# Shaping a minibinder for a WbqC-like protein

A helical tyrosine, offering both an aromatic ring and a hydrogen-bonding backbone, marks the site on our target, a WbqC-like protein from Weeksellaceae. Its partner is a 76-residue minibinder. Every structure and verdict here comes from computed predictions, not from measurement.

Target sequence: MFTFVANHMELNTFSAQYFPPIRFFADFLVQKSPCIDVFENYQKQTYRNRCHILSPNGLQKLVVPIAHTGNRAMKDLQISYAQDWQKEHLRSFEAAYRRSPYFEYYEDDLMPVFEKKHKFLLDLNLEILEQLLSLLQVEKTFSLSESYVESPTRDFRQAYDAKNPVVDLPEYVQVFSEKLHFHPDLSVVDLLFNEGPQSIVYLKNLIQ

Starting binder: MELSPEQVKSLLEFFAKNKKGKKLGEKLEKMSPEEVLKIPGIKKMFNKILERLLKEPEYREKVEKFLKENGIKLDQ

The predicted pose of the binder on its target:
């Protein structure tokens, strides 16, 4: 008689990621009510504070430096500004994507994320996520956890391995793929800058 | 923004001949204007690109002339 929503709350749970990979977005968009666990502990060398792009010189990893404050939870993790990483990341996006079909359309909406010095990594990642959803023209709501999610319905917090990205994604033309070959499962910005409004079609086709 | 297929063709040629928007123009010129118009949100994207170029001193005059010659009107 009653809907499963009334008797069963799905808690399909993700991490907050920095310019997340294509596979993250495909999985995130298929969830009816995805949840981001903001109480989970940070894990080094993960997409929580890094993203992958295709530069003129090949795969490039952009890493947001973390301040050494002793805090472990994502909601409390602070960004270090000892290095001028925002300028470096901005220059890297420009070098990688200036010549892509859609960079000029999206740059004024996306690159300003580097003009604000966020204290917490979570706030940066959430701002980027909201902006990317807007640019993909997707109306997707999600929740933030109110405590560590101990028993998720599906647990995506460990699903995206930055050391072993997904290799079998359908190809699309990338700025440098003619010289460097196609690089799958980069940050969704690689898809967005190269495919623009058709990026959502690509993401939906990944969901079988 | 409202665009005819003929105006889409002219717009894509304009993008392809300029440093700004060249790759977009070249990519979309491979499609028919009717196919381009079916891309979700494409008119909003074109409007935003043209508005941005109007704010750049290098492009302002070129874009104003193009819009007038082709009868293209931007959203307010």
């Amino acid at each position: 008689m009653f809907t499963f929503v009334a008797n069963h709350m799905e808690l399909n749970t993700f991490s907050a990621q920095y310019f997340p990979p294509i596979r993250f977005f495909a999985d995130f968009l298929v969830q009816k009510s995805p949840c981001i666990d903001v109480f989970e502990n940070y894990q080094k060398q993960t997409y929580r504070n890094r993203c992958h792009i295709l530069s003129p010189n090949g795969l490039q990893k952009l890493v947001v430096p973390i301040a050494h404050t002793g805090n472990r939870a994502m909601k409390d993790l602070q960004i270090s500004y000892a290095q001028d990483w925002q300028k470096e990341h901005l220059r890297s996006f420009e070098a990688a994507y200036r010549r892509s079909p859609y960079f000029e359309y999206y740059e004024d909406d996306l690159m300003p994320v580097f003009e604000k010095k966020h204290k917490f990594l979570l706030d940066l990642n959430l701002e980027i996520l909201e902006q990317l959803l807007s640019l993909l023209q997707v109306e997707k709501t999600f929740s933030l956890s109110e405590s560590y999610v101990e028993s998720p319905t599906r647990d995506f917090r460990q699903a995206y391995d930055a050391k072993n990205p997904v290799v079998d994604l359908p190809e699309y033309v990338q700025v440098f793929s003619e010289k460097l070959h196609f690089h799958p499962d980069l940050s969704v910005v690689d898809l967005l800058f190269n495919e623009g409004p058709q990026s959502i079609v690509y993401l939906k086709n990944l969901i079988q | 923004m409202e665009l005819s297929p003929e105006q889409v063709k002219s717009l894509l040629e304009f993008f392809a001949k300029n440093k700004k928007g060249k790759k977009l123009g070249e990519k979309l010129e491979k499609m028919s204007p009717e196919e381009v118009l079916k891309i979700p949100g494409i008119k909003k994207m074109f409007n935003k690109i043209l508005e941005r170029l109007l704010k750049e001193p290098e492009y302002r005059e070129k874009v104003e002339k193009f819009l007038k010659e082709n009868g293209i009107k931007l959203d307010q």

That tyrosine is the target's Y105. Initially, binder helix 4 rests M45, K48, I49 and R52 against it, while helix 2 lays K23, L24 and K27 across the target loop holding R99, P101 and Y102. Swaps are always in the binder, and residues numbered above 76 are always the target's. Each mutant is compared with the baseline, the best design so far.

## 1. K19->S/I42->V

Neither loop residue K19 nor helix 4's I42 holds a steady target contact. What happens when both shrink?

Result: The mutant comes out behind in the prediction, and the baseline stays. It cannot be placed reliably on the target, so contacts offer no explanation.

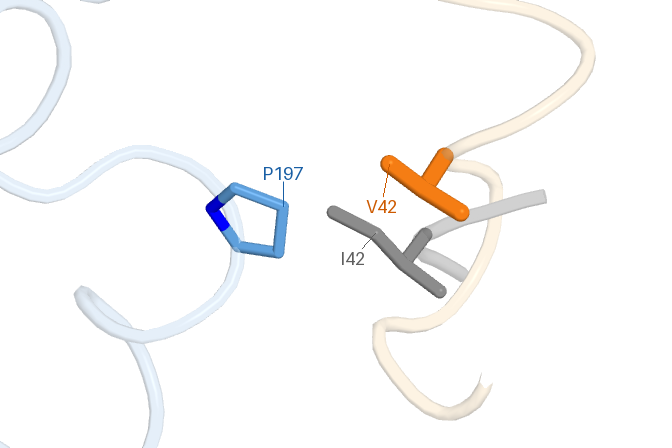
I42->V near target P197, with the old side chain gray, the new one orange and the target blue. Dashes in these pictures mark polar contacts in a single prediction; some don't hold up in repeat predictions, and the text doesn't count them.

## 2. K20->M/L24->K

Loop residue K20 grazes target E104, while L24 lies against P101 and Y102. What if the first loses a charge and the second gains one?

Result: The prediction puts this pair far behind, without a dependable pose. Pressing a charge against proline and tyrosine rings is plausibly costly, though K20->M may share the blame.

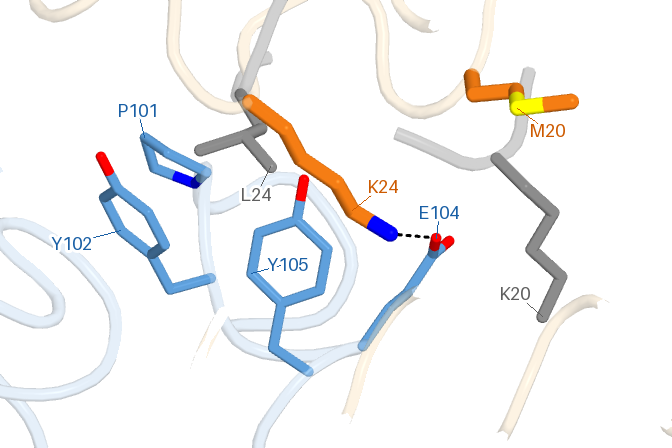
L24->K and K20->M with target P101, Y102, E104 and Y105.

## 3. L24->M/M31->Q/M45->F

L24 touches target P101 and Y102, loop residue M31 has no regular partner, and M45 meets Y102, Y105 and P197. How do a flexible chain, an amide and a ring fare in their places?

Result: This mutant comes out far ahead in the prediction and becomes the baseline. M24 lies against target Y102 and Y105, Q31 hydrogen-bonds to Q198, and F45 adds Y106 to methionine's contacts. Binder P40 also reaches target I200 and V201. Phenylalanine probably suits the surrounding rings, but no single swap can claim the gain.

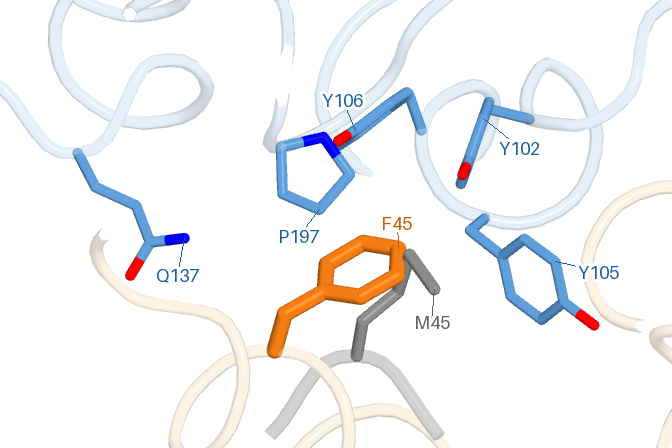
M45->F among target Y102, Y105, Y106, Q137 and P197.

## 4. G21->Y

In a binder loop, G21 hydrogen-bonds through its backbone to target E104 and Y105. What does adding a large side chain do?

Result: Tyrosine falls behind in the prediction, so glycine stays. The binder adopts a different pose, with Y21 against target P101 and hydrogen-bonded to E104. That rearrangement may cost more than the ring contributes.

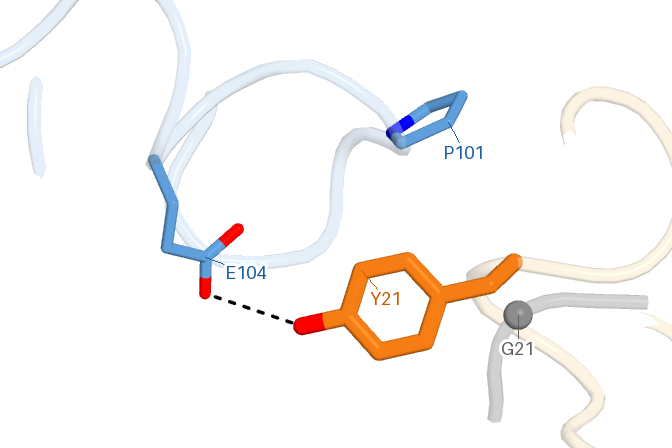
G21->Y with target P101 and E104, the old binder overlaid on the new pose.

## 5. G21->Y/K44->F

G21 still has those backbone bonds, and helix 4's K44 only brushes target Q137. What if both become aromatic?

Result: Together they come out ahead in the prediction, and both are kept. Y21 retains the backbone bond to target E104 and leans on E104 and Y105, while F44 covers Q137. Since G21->Y alone trails, K44->F makes the difference here, perhaps by steadying a pose that accommodates the tyrosine.

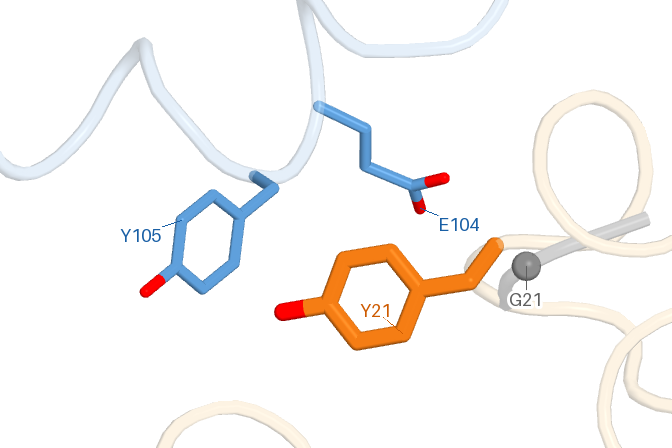
G21->Y beside target E104 and Y105.

## 6. Q31->K/I39->H/F45->V

In this baseline, Q31 skims target Q198, loop residue I39 rests on P197 and Q198, and F45 contacts Y102, Y105 and P197. What follows from changing all three?

Result: The prediction is about level, and the baseline stands. K31 has no steady partner, H39 keeps only Q198, and V45 only Y105. Binder K48 regains a salt bridge to target D109, which might offset the lost packing. In this combination, position 45 manages without a ring.

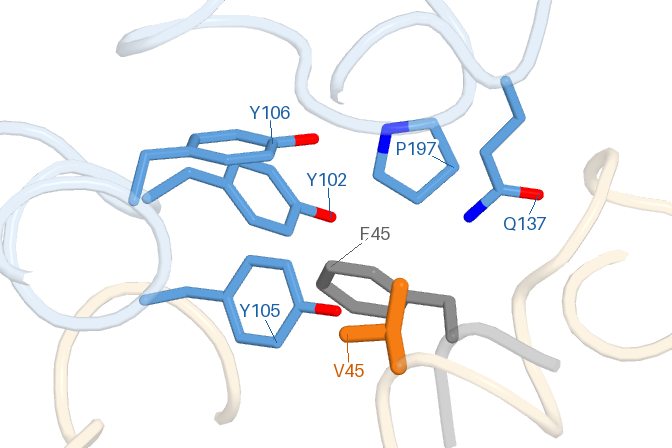
F45->V among target Y102, Y105, Y106, Q137 and P197.

## 7. K20->G/L28->W/F45->M

K20 now lies against target E104, helix 2's L28 grazes Y102, and F45 spans Y102, Y105 and P197. How do glycine, tryptophan and the original methionine compare?

Result: They land far behind in the prediction. W28 both contacts and hydrogen-bonds to target Y102, and M45 keeps phenylalanine's partners, but G20 hardly reaches E104 and binder Y21 loses its backbone bond there. A looser loop or tryptophan's bulk could be responsible; the swaps cannot be separated.

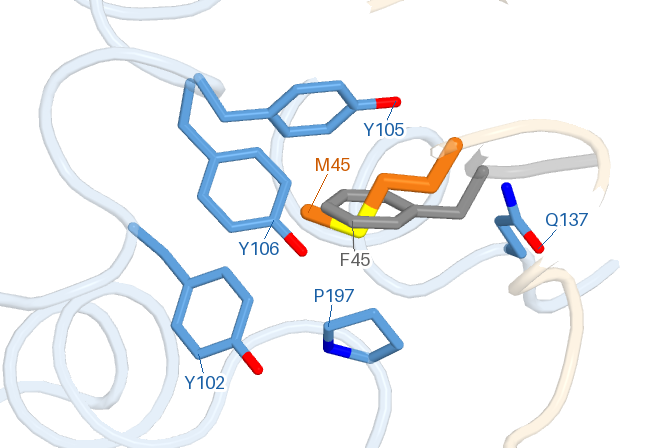
F45->M with target Y102, Y105, Y106, Q137 and P197.

## 8. K48->M

On helix 4, K48 lies along target Y105. What happens with an uncharged chain of similar length?

Result: Methionine comes out behind in the prediction. It makes only glancing contact with Y105. It also cannot form the salt bridge to D109 that lysine makes in several other models, which may matter even though this baseline lacks it.

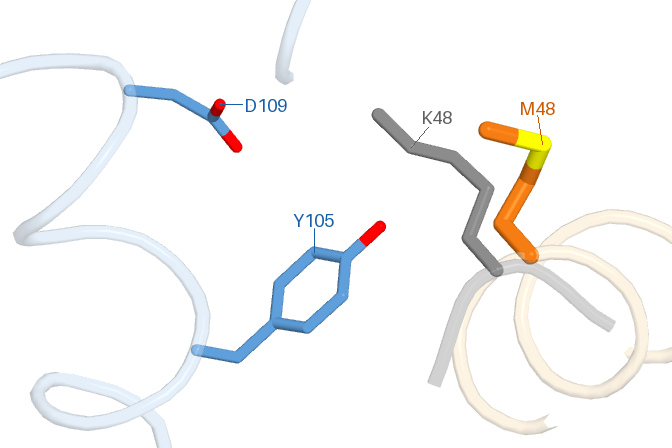
K48->M near target Y105 and D109.

## 9. I49->A

Next along the helix, I49 also touches target Y105. What if its branched chain is cut to a methyl group?

Result: Alanine moves ahead in the prediction and joins the baseline. A49 still touches Y105, which now also contacts binder M24 and shares a backbone hydrogen bond with F45. K48 bridges to target D109, although K27 and R52 lose some packing. The smaller residue probably lets the helix settle more comfortably.

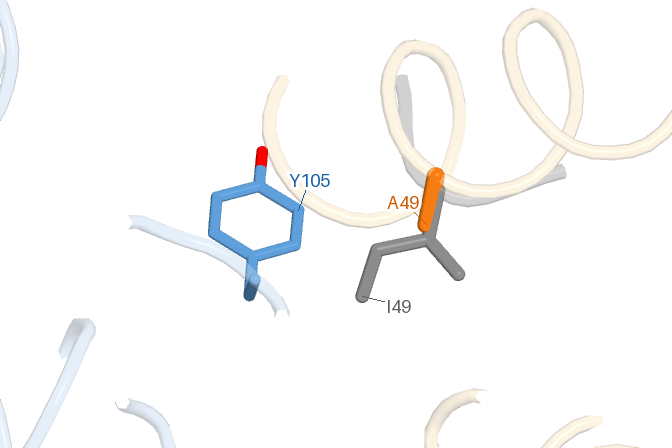
I49->A beside target Y105.

## 10. E29->Q/L54->A

E29 in helix 2 and L54 in helix 4 make no lasting target contact. Does neutralizing one and shortening the other matter?

Result: Mutant and baseline are roughly tied in the prediction, so neither swap is kept. Neither new residue engages the target, though binder M24 slips off Y105.

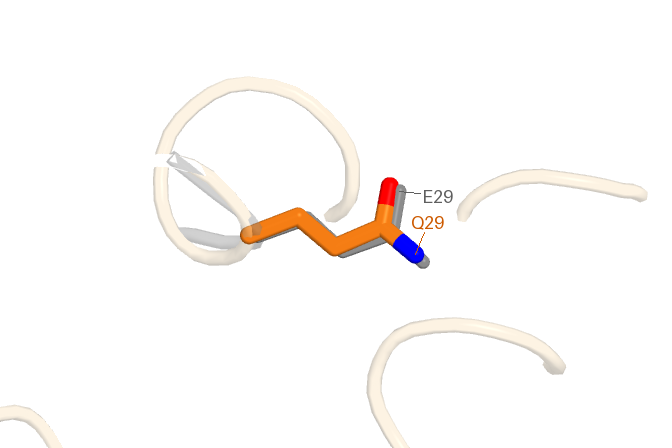
E29->Q, with no target residue close enough to draw.

## 11. E2->K/L54->A

Like L54, loop residue E2 has no steady target partner. What does reversing its charge do alongside L54->A?

Result: The prediction stays about even, leaving the baseline in place. K2 and A54 remain outside the interface, the likely reason.

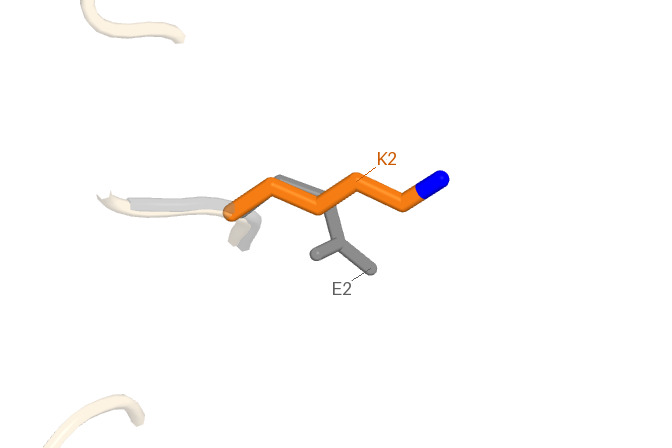
E2->K, with no target residue within drawing range.

## 12. F45->R

F45 nestles against target Y102, Y105 and P197, with a backbone hydrogen bond to Y105. With acidic D109 nearby, how does arginine fare?

Result: It comes out far behind in the prediction. In a changed pose, R45 forms a salt bridge with D109, bonds to Y105's backbone and touches Y105, Y106 and L135, leaving Y102 and P197. Satisfying the charge seems to sacrifice a better nonpolar fit.

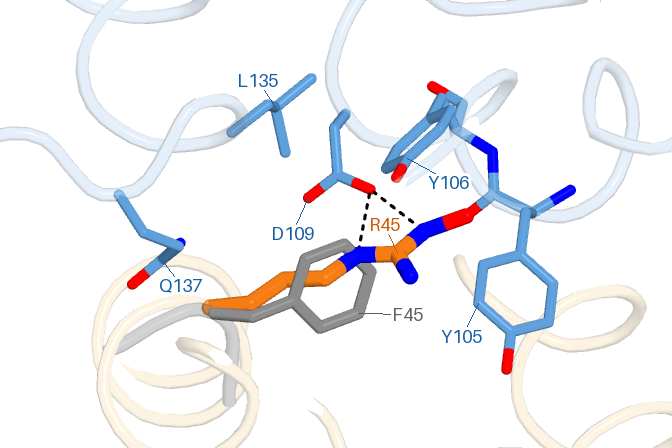
F45->R with target Y105, Y106, D109, L135 and Q137, the old binder overlaid on the new pose.

## 13. K48->H/R52->H

Both helix 4 residues form salt bridges with target D109; K48 also lies along Y105, and R52 bonds to its backbone. What happens with histidine at each?

Result: The pair drops far behind in the prediction. H48 touches Y105 and hydrogen-bonds to D109, but H52 holds nothing steadily, and both salt bridges vanish. Shorter and mostly neutral, histidine probably lacks the necessary reach and charge.

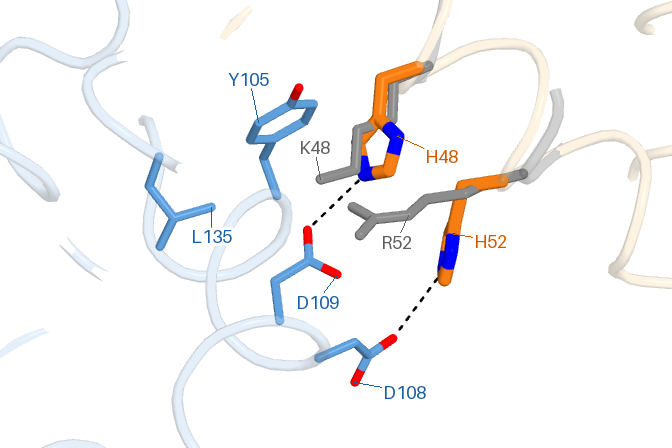
K48->H and R52->H with target Y105, D108, D109 and L135.

## 14. K38->E

K38, in helix 3, has no consistent target contact. What comes of making it negative?

Result: The mutant is neither clearly ahead nor behind in the prediction, and lysine stays. E38 finds no partner either, suggesting that this charge matters little to the interface.

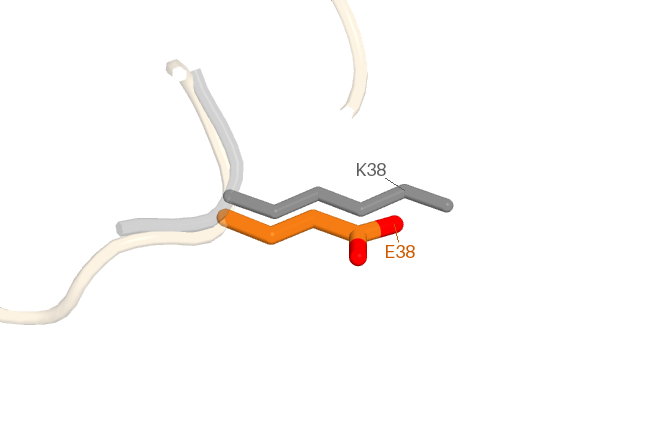
K38->E, with no target residue near enough to show.

## 15. E35->Q

Also in helix 3, E35 lacks a regular target partner. What if its acid becomes an amide?

Result: The prediction is essentially unchanged, and the baseline remains. Q35 is similar in size and equally unengaged, which probably explains the tie.

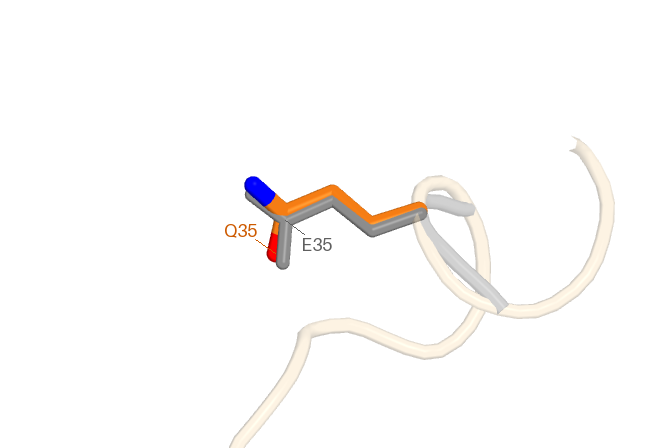
E35->Q, too far from the target for any of its residues to appear.

## 16. E2->K/K30->E/K55->D

Loop residue E2, helix 2's K30 and helix 4's K55 all lack stable target contacts. What do three charge reversals add up to?

Result: They finish about level in the prediction and are not carried forward. None gains a contact, so charge away from the site appears to count for little.

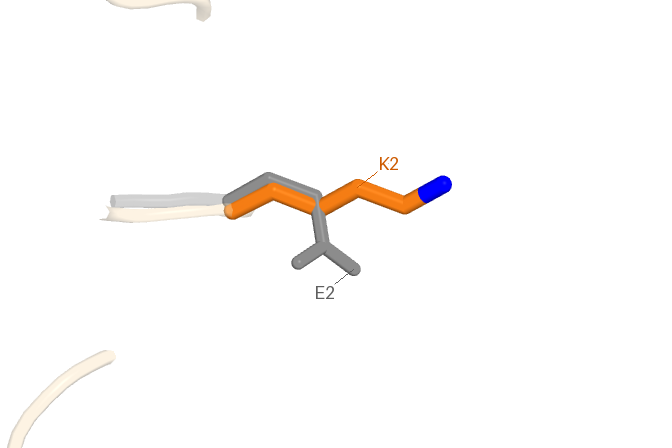
E2->K, without any target residue close enough to include.

## 17. K20->N/Y21->N/M24->Y

K20 brushes target E104, and Y21 bonds to E104 while resting on it and Y105. M24 touches Y102 and Y105 and bonds backbone to backbone with P101. What if the loop takes asparagines and the tyrosine moves to helix 2?

Result: The prediction leaves this mutant far behind. The pose shifts: N20 has no steady contact, N21 only skims R99 and P101, and Y24 sits on P101 and Y102. Binder K19 gains a salt bridge to E104, but K23 and K27 lose packing against the target loop. Removing one ring, crowding in another, or both may unseat this region.

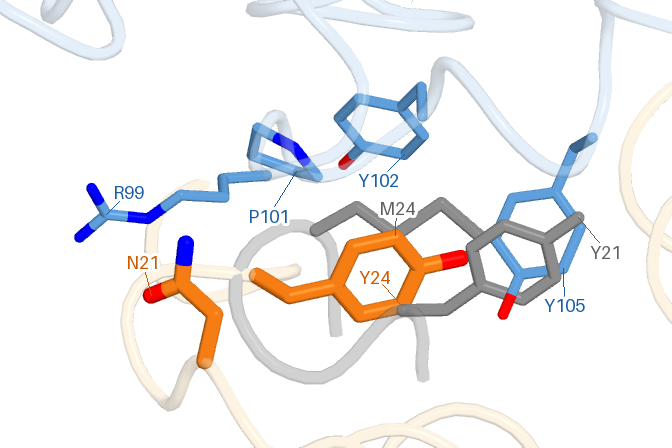
M24->Y and Y21->N with target R99, P101, Y102 and Y105, the old binder overlaid on the new pose.

## 18. F45->W

F45 sets its ring against target Y102, Y105 and P197. How does a larger aromatic compare?

Result: Tryptophan comes out far behind in the prediction. W45 keeps those neighbours and hydrogen-bonds to Y106, while the backbone bond to Y105 disappears. These contacts hardly explain so large a fall; the bigger ring may simply fit poorly.

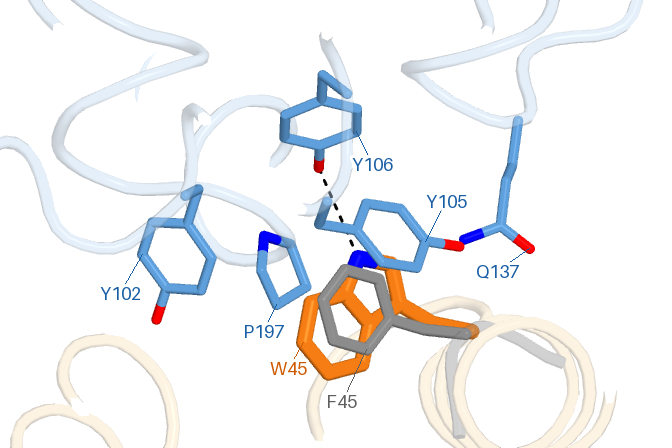
F45->W among target Y102, Y105, Y106, Q137 and P197.

## What this target wants

The best design is mutant 9, carrying G21->Y/L24->M/M31->Q/K44->F/M45->F/I49->A. It comes out far ahead of the start in the prediction, with a confidently modelled interface.

Final binder: MELSPEQVKSLLEFFAKNKKYKKMGEKLEKQSPEEVLKIPGIKFFFNKALERLLKEPEYREKVEKFLKENGIKLDQ

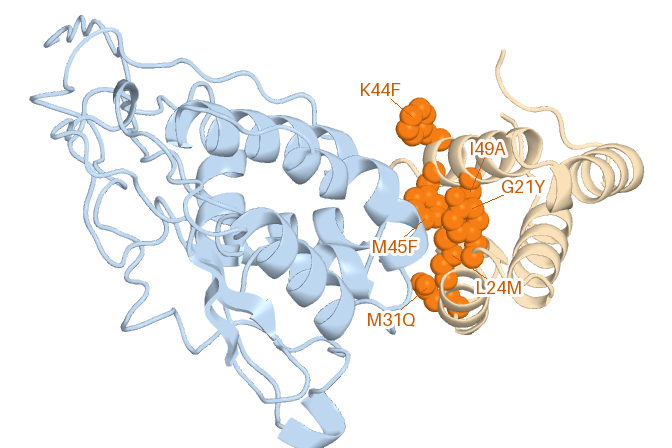
The final complex, with the target pale blue, the binder pale orange and side chains that differ from the start as orange spheres.

The predictions favor a well-fitted nonpolar centre against target Y102, Y105 and P197. On the binder, that means phenylalanine at 45, although valine is tolerated in one combination, and a small alanine at 49. Methionine at 24 belongs to the favored set but is never tested alone. Beside this centre, they favor long, positive side chains at 48 and 52, facing target D109.

Around the rim, the favored design pairs tyrosine at 21, against target E104 and Y105, with phenylalanine at 44, against Q137. Binder K23 and K27 flank target P101, K27 bridges to E195, Q31 offers an amide to Q198, and I39, P40 and I42 cover the stretch from P197 to V201.

The predictions disfavor arginine or tryptophan at 45, methionine at 48, paired histidines at 48 and 52, and tyrosine at 21 without F44. Combinations placing lysine or tyrosine at 24, or glycine at 20 with tryptophan at 28, also trail badly. Charge swaps away from the site change little, and a new hydrogen bond or salt bridge is no guarantee of a predicted gain: the surrounding fit appears to matter more.